# Fitting a minibinder to a metallopeptidase, mutation by mutation

The starting design is a 69-residue minibinder that lays its fourth strand along a strand of the target, a metallopeptidase family protein from a Deltaproteobacteria bacterium. The binder's other strands and a loop reach the target's helices, while its own helices sit by a target loop.

Target: MRDAVAGLPAALATGRPQDVEAVAQRIGNGICTSLRVPQVVVRVELRRPPTGRGELHGLYTPANGRGRDVIRVWMITAKRGHVVAYRTFLRTLLHEICHHLDYTYLHLRDSLHTQGFYQRESSLFHALGAGDVDSS

Starting design: MIIIKAPKRVLEAVNENLKKYGFKPVKEAMAYLPDEDIDFPMVSANVKKGKRKSHATFLFSPEEYRELL

The two are predicted to dock like this:
């Protein structure tokens, strides 16, 4: 897991969504394997659909039956004061993974944005050493 | 990390985006504000398109967010 996270800045620097997706999928795989929960499909897209204020940056869709749970994360953000794609990308990815874990690991009926949810997300972010890597 | 209920105009902006993606509007969303780990406000909501549930995360620039307060 930490090895995959360490590779994320370099993958983002390529500008190729397939390279970022490979790393993001390895991060998801590592977490799910470590917690002995079902894998989640991670898809990385280059551009967001055009929107008004605010931009869709992450999306988790549980399978709710057959098929696979899917995370989508977008690489390009157009309206930043700082281009810190690594931290923003990783935080978004882990946010969506935490929804997956709420269902598959904690067996919650619904995945709500509680203080506990964000505490678990922040704990995972720091446990992966993400705060120690400076991509800028 | 500071986590708050999204202010009214921020929620309206989220709902305008959700409409464009074909999701139903939501009654609340949660914002977490910039700190040393997060450079931009992020706003998350539990959304539905028909019967399909999803969890959406929106990224705002600090300027966009401030203008909506």
């Amino acid at each position: 897991m930490r090895d995959a996270v360490a590779g994320l800045p370099a993958a983002l620097a390529t500008g190729r969504p397939q390279d970022v997706e490979a790393v993001a999928q390895r991060i998801g795989n590592g977490i799910c394997t470590s917690l002995r929960v079902p894998q989640v499909v991670v898809r990385v897209e280059l551009r967001r659909p055009p929107t008004g204020r605010g931009e869709l940056h992450g999306l988790y869709t549980p399978a709710n039956g057959r098929g696979r749970d899917v995370i989508r994360v977008w690489m390009i953000t157009a309206k930043r004061g700082h281009v810190v794609a690594y931290r923003t990308f990783l935080r978004t990815l882990l946010h969506e993974i935490c929804h997956h874990l709420d269902y598959t690991y904690l067996h919650l009926r619904d995945s709500l944005h509680t203080q506990g949810f964000y505490q678990r997300e922040s704990s995972l972010f720091h446990a992966l050493g993400a705060g120690d890597v400076d991509s800028s | 990390m500071i986590i708050i209920k999204a202010p009214k105009r921020v929620l309206e902006a989220v709902n305008e985006n959700l409409k464009k993606y074909g999701f139903k509007p939501v009654k609340e969303a949660m914002a977490y504000l910039p700190d040393e780990d997060i450079d931009f406000p992020m706003v998350s909501a539990n959304v539905k398109k028909g019967k399909r549930k999803s969890h959406a995360t929106f990224l705002f620039s600090p300027e966009e967010y401030r203008e909506l307060l």

All structures and binding effects here come from prediction, not measurement. Each step mutates the parent sequence, the best design so far. Mutated residues belong to the binder, and the partners they touch to the target.

## Step 1: Glu36Asp

Problem: Glu36, in a loop, hydrogen-bonds to Arg87 through its backbone. Does a shorter acid matter?

Solution: The mutation is predicted to be neutral, and the parent stays. Asp36 only grazes Arg87, but the binder's Asp37 gains a salt bridge there, perhaps compensating.

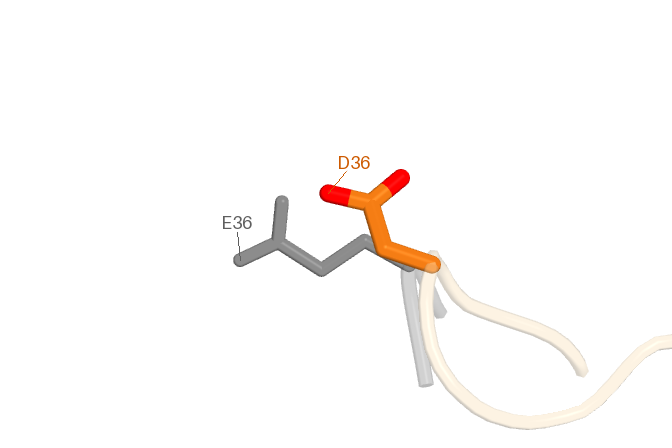
Glu36Asp, with the old side chain gray and the new orange; target residues, blue in these close-ups, are too distant to appear. These views use one predicted model apiece and draw its polar contacts as dashes; a bond that most other predictions lack is treated as absent in the text.

## Step 2: Thr57Ile

Problem: Thr57, on the fourth strand, pairs with the backbone of His57 and Gly58 and hydrogen-bonds to His95 and Glu96. What happens without its hydroxyl?

Solution: Predicted affinity is higher, and Ile57 is carried forward. It keeps the strand pairing and packs against Thr92 and His95. Nonpolar contact with this helix appears to be worth more than the hydroxyl's bonds.

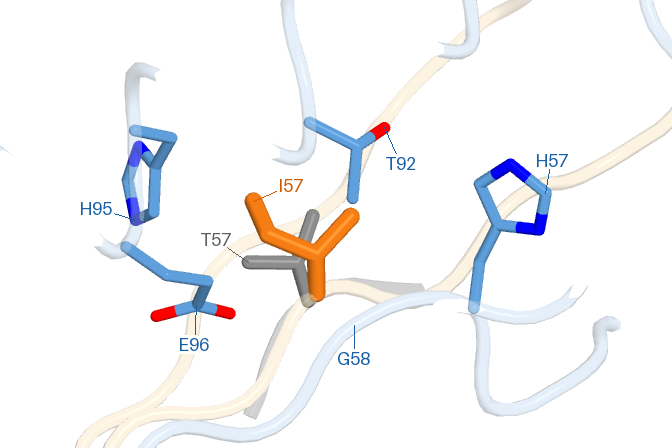
Thr57Ile among target His57, Gly58, Thr92, His95 and Glu96.

## Step 3: Lys53Trp/His55Leu/Ile57Tyr

Problem: Along that strand, Lys53 forms a salt bridge with Asp110, His55 hydrogen-bonds to Tyr103 and packs against Tyr60, His99 and Ser111, and Ile57 meets Thr92 and His95. How do three replacements fare?

Solution: The variant underperforms badly in silico and is dropped. Backbone pairing survives, but the salt bridge and the Tyr103 bond disappear, and Trp53 makes only glancing contact. Those losses or Tyr57's bulk could be responsible.

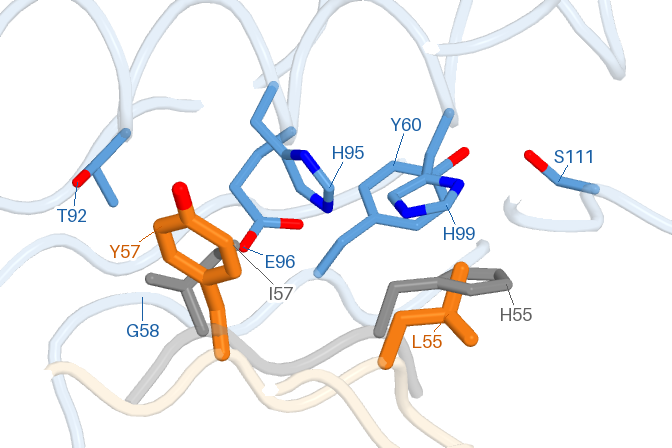
His55Leu and Ile57Tyr near target Tyr60, Thr92, His95 and His99.

## Step 4: Glu36Tyr

Problem: Glu36 now only brushes Arg87. What does an aromatic ring do here?

Solution: Predicted affinity is about the same, so Glu36 stays. Tyr36 finds no lasting partner, suggesting that this side chain contributes little.

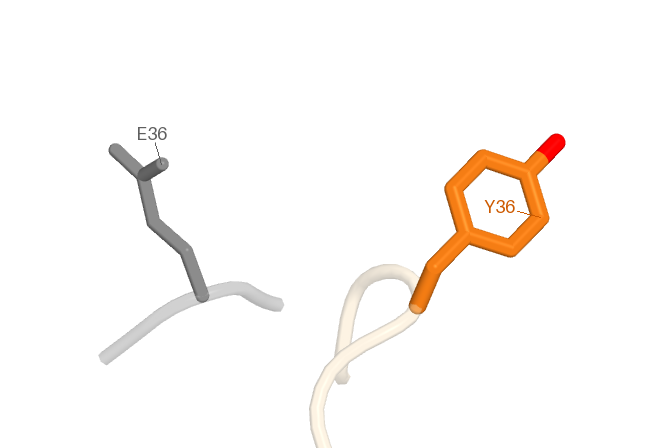
Glu36Tyr, with the old binder overlaid on the new pose and no target residue within range.

## Step 5: Leu59Phe

Problem: Leu59, on the fourth strand, pairs with the backbone of Glu55 and rests against His57 and Thr88. Does a larger hydrophobe suit it?

Solution: The change is computed to be unfavorable, and Leu59 stays. Phe59 keeps those contacts and adds Val84, while the binder's Glu63 loses a salt bridge to target Arg80. The ring may fit less comfortably despite touching more.

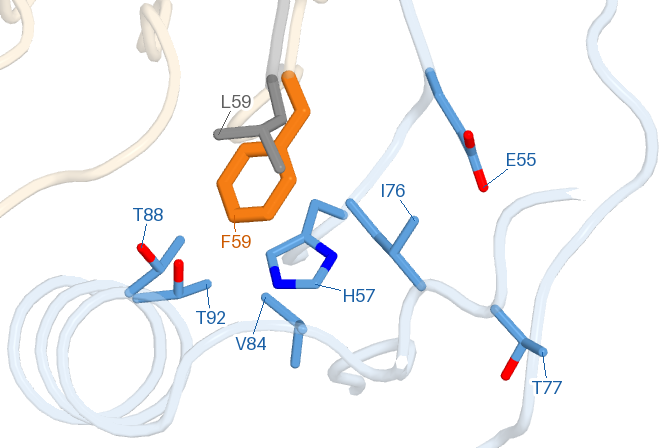
Leu59Phe beside target Glu55, His57, Val84 and Thr88.

## Step 6: Tyr21Leu

Problem: Tyr21, on the first helix, hydrogen-bonds to Arg48 and leans on both Arg48 and Leu56. How does a smaller, aliphatic residue compare?

Solution: Leu21 is superior by the score and joins the parent sequence. It keeps only the Leu56 contact. Leucine against leucine may be the neater fit, though the contacts alone do not explain the gain.

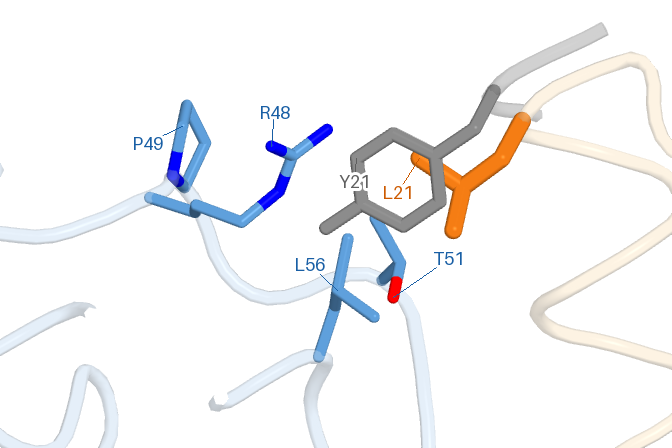
Tyr21Leu near target Arg48, Thr51 and Leu56.

## Step 7: Asn17Arg

Problem: On the same helix, Asn17 hydrogen-bonds to Thr51 and the backbone of Arg53. What does a long, charged side chain do?

Solution: Predicted affinity is lower, so Asn17 remains. Arg17 trades those bonds for one to the Gly54 backbone and a salt bridge with Glu55. The short amide probably matches this loop better.

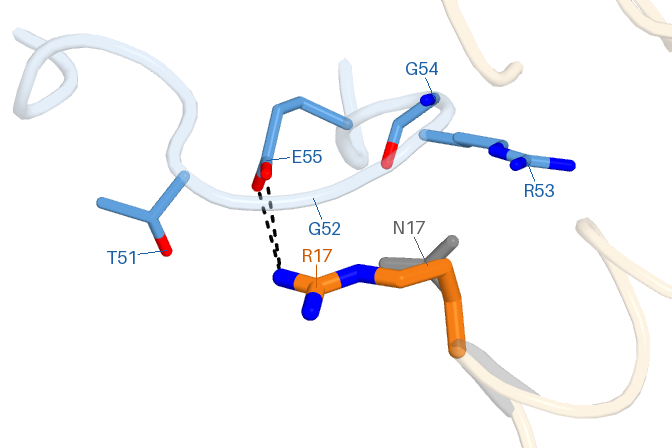
Asn17Arg along the target stretch from Thr51 to Glu55.

## Step 8: Leu21Tyr/Phe58Met/Glu64Trp

Problem: Leu21 touches Leu56, Phe58 on the fourth strand covers Glu55 and Leu56, and Glu64 on the second helix skims the Arg53 loop and Lys79. What if all three change?

Solution: The combination is inferior by the score and is set aside. Tyr21 regains Arg48, Met58 keeps the same partners, and Trp64 meets Arg53, which the binder's Leu68 loses. Undoing step 6 plausibly contributes, but the effects are not separated.

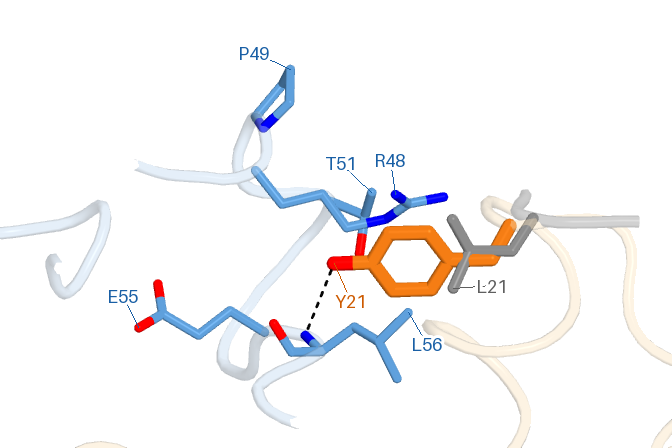
Leu21Tyr near target Arg48, Thr51 and Leu56.

## Step 9: Ala13Val

Problem: Ala13, on the first helix, hardly reaches Arg53. What does extra bulk do?

Solution: It is predicted to be deleterious, and Ala13 stays. Val13 contacts Arg53, but the binder's Phe60 no longer does, so valine may displace a more useful interaction.

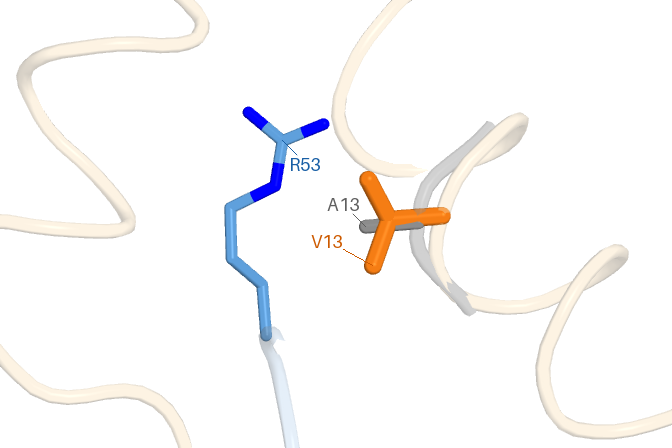
Ala13Val beside target Arg53.

## Step 10: Ala13Val/Phe58Ile/Leu59Asp

Problem: Ala13 lies near Arg53, Phe58 covers Glu55 and Leu56, and Leu59 rests on His57 and Thr88. How do two branched residues and an acid fare?

Solution: The trio underperforms in silico and is discarded. Ile58 adds Gly54, Asp59 loses Thr88, and Val13 meets Arg53 as the binder's Phe60 and Leu68 leave it. Val13 was unfavorable alone, but the others may share the cost.

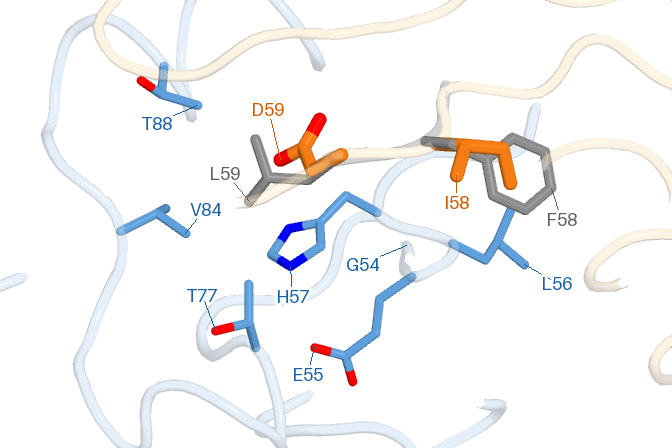
Phe58Ile and Leu59Asp near target Gly54, Glu55, Leu56, His57 and Thr88.

## Step 11: Asp37Glu/Phe40Gln/Ser54Phe

Problem: In the loop, Asp37 forms a salt bridge with Arg87 and touches Phe125, while Phe40 grazes Arg80 and Thr88. On the fourth strand, Ser54 touches Leu59 and hydrogen-bonds to Thr61. What follows from replacing all three?

Solution: The set is computed to be favorable and becomes the parent sequence. Glu37 forms a salt bridge with Arg91 and hydrogen-bonds to His126, Phe54 spreads over Leu59, Thr61 and Pro62, and Gln40 makes little contact. The acid's longer reach and the ring's broader packing could both help, but neither is isolated.

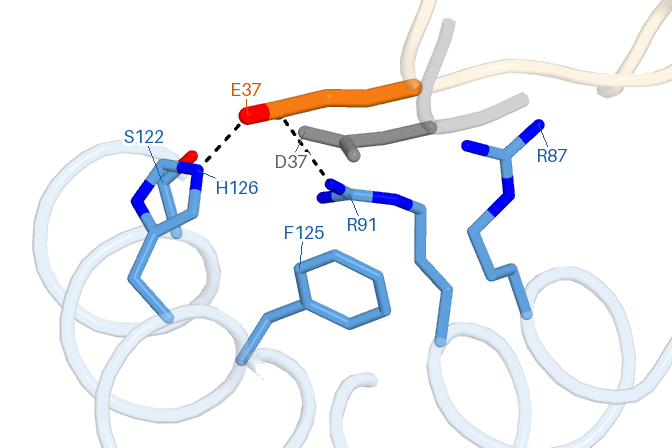
Asp37Glu among target Arg87, Arg91, Phe125 and His126.

## Step 12: Glu37Asp/Phe54Ser/Arg66Glu

Problem: Glu37 holds Arg91 and His126, Phe54 covers Leu59, Thr61 and Pro62, and Arg66 on the second helix has no lasting partner. What do two reversions and a charge reversal do?

Solution: Predicted affinity is lower, and the parent stands. Asp37 and Ser54 resume their earlier contacts, while Glu66 stays clear of the target. This supports the value of Glu37, Phe54 or both, though the charge reversal could also matter.

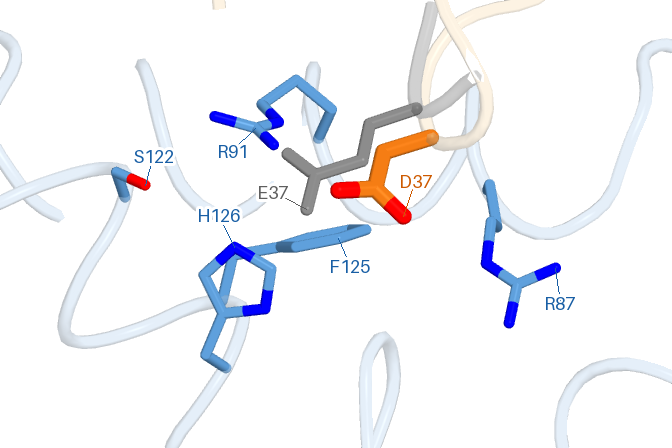
Glu37Asp among target Arg87, Arg91, Phe125 and His126.

## Step 13: Ala45Leu

Problem: Ala45, on the third strand, sits just within reach of His113. Does a longer side chain matter?

Solution: The two are about level by the score, so Ala45 stays. Leu45 also only brushes His113, apparently adding little to the interface.

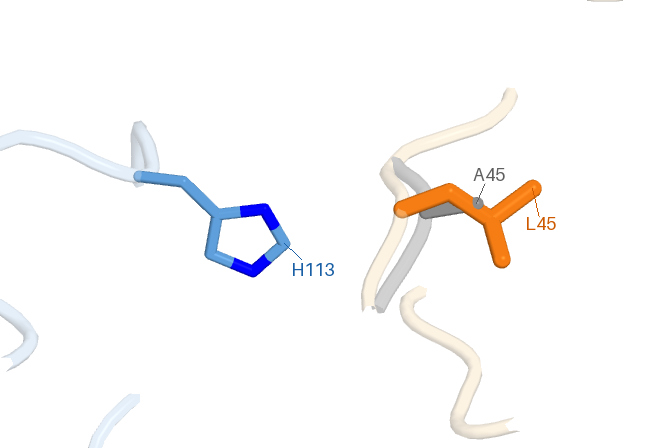
Ala45Leu near target His113.

## Step 14: Phe60Tyr

Problem: Phe60, just past the fourth strand, lies against Arg53 and Gly54. What does an added hydroxyl do?

Solution: The mutation is predicted to be deleterious and is not kept. Tyr60 retains the packing and hydrogen-bonds to the Arg53 backbone. The contacts do not explain the loss, though taking a hydroxyl out of water may cost more than its bond repays.

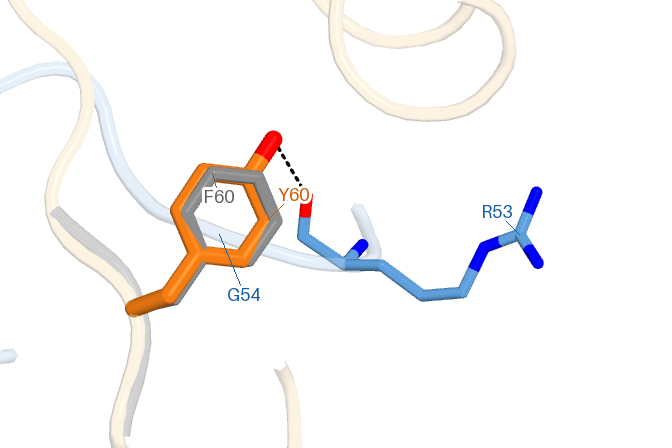
Phe60Tyr against target Arg53 and Gly54.

## Step 15: Asp39Thr

Problem: Asp39, in the loop, touches Ala85 and forms a salt bridge with Arg87. How much does its charge matter?

Solution: The swap is computed to be neutral, and Asp39 remains. Thr39 makes no lasting contact, so the salt bridge seems dispensable.

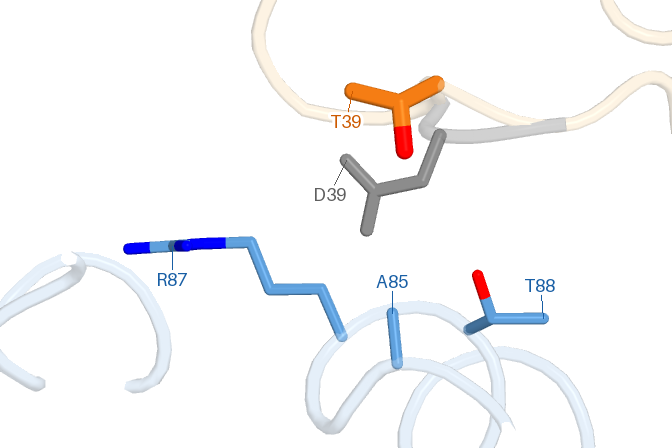
Asp39Thr near target Ala85, Arg87 and Thr88.

## Step 16: Leu59Asp

Problem: Leu59 still rests against His57 and Thr88. How does an acid fare here on its own?

Solution: Predicted affinity is much lower, so Leu59 stays. Asp59 keeps the backbone pairing and His57 but loses Thr88. It likely puts a charge where nonpolar packing is needed.

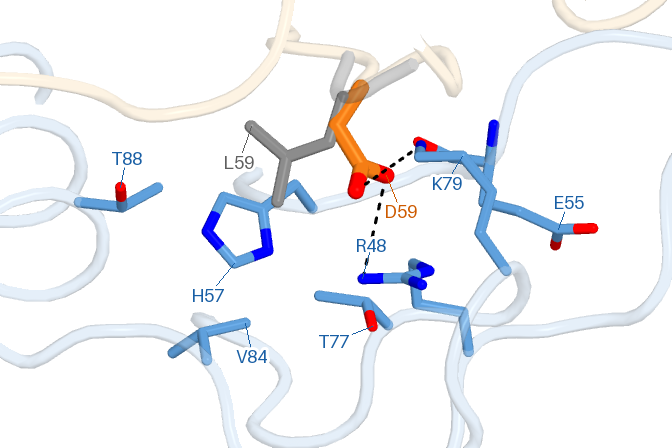
Leu59Asp among target Glu55, His57, Val84 and Thr88.

## Step 17: Ala13Gln

Problem: Ala13 remains at the fringe of Arg53. How does a flexible, polar residue compare?

Solution: Gln13 underperforms in silico and is dropped. It contacts Arg53, while the binder's Asn17 loses its bond to target Thr51. As with valine, extra size seems to disturb neighboring contacts.

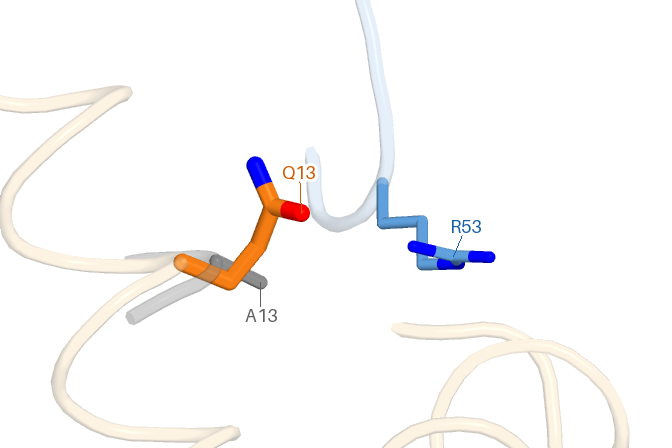
Ala13Gln beside target Arg53.

## What this target wants

The best design comes from step 11 and carries Tyr21Leu/Asp37Glu/Phe40Gln/Ser54Phe/Thr57Ile. It far outperforms the start in silico, with a confidently predicted interface.

Final design: MIIIKAPKRVLEAVNENLKKLGFKPVKEAMAYLPDEEIDQPMVSANVKKGKRKFHAIFLFSPEEYRELL

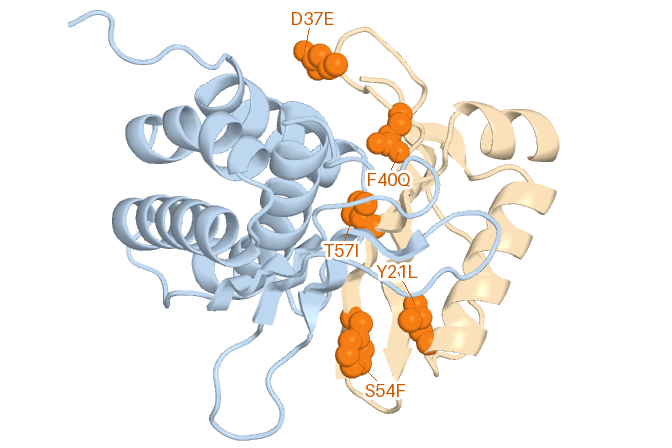
The final complex, with the target pale blue, the binder pale orange and the mutated side chains as orange spheres.

The predictions favor a binder strand paired with the target's Glu55 to Tyr60 stretch and carrying medium aliphatic side chains: Ile57 against Thr92 and His95, and Leu59 against His57 and Thr88. The binder's His55, bonded to Tyr103, and Lys53, paired with Asp110, look worth keeping, though they were changed only in a group.

On the first helix, the predictions prefer a small Ala13, a short polar Asn17 for the Thr51 loop, and a nonpolar Leu21 against target Leu56. The binder's Phe60 suits the same loop. Its Glu37, reaching Arg91 and His126, and Phe54, covering Leu59 to Pro62, are favored as part of a set. Binder positions 36, 39 and 45 tolerate the changes tried.

The predictions argue against an acid or an aromatic ring at binder position 59, added bulk at 13, arginine at 17 and a hydroxyl on the ring at 60. Several of these gain a contact yet lower predicted affinity, so each new contact needs weighing against what it disturbs.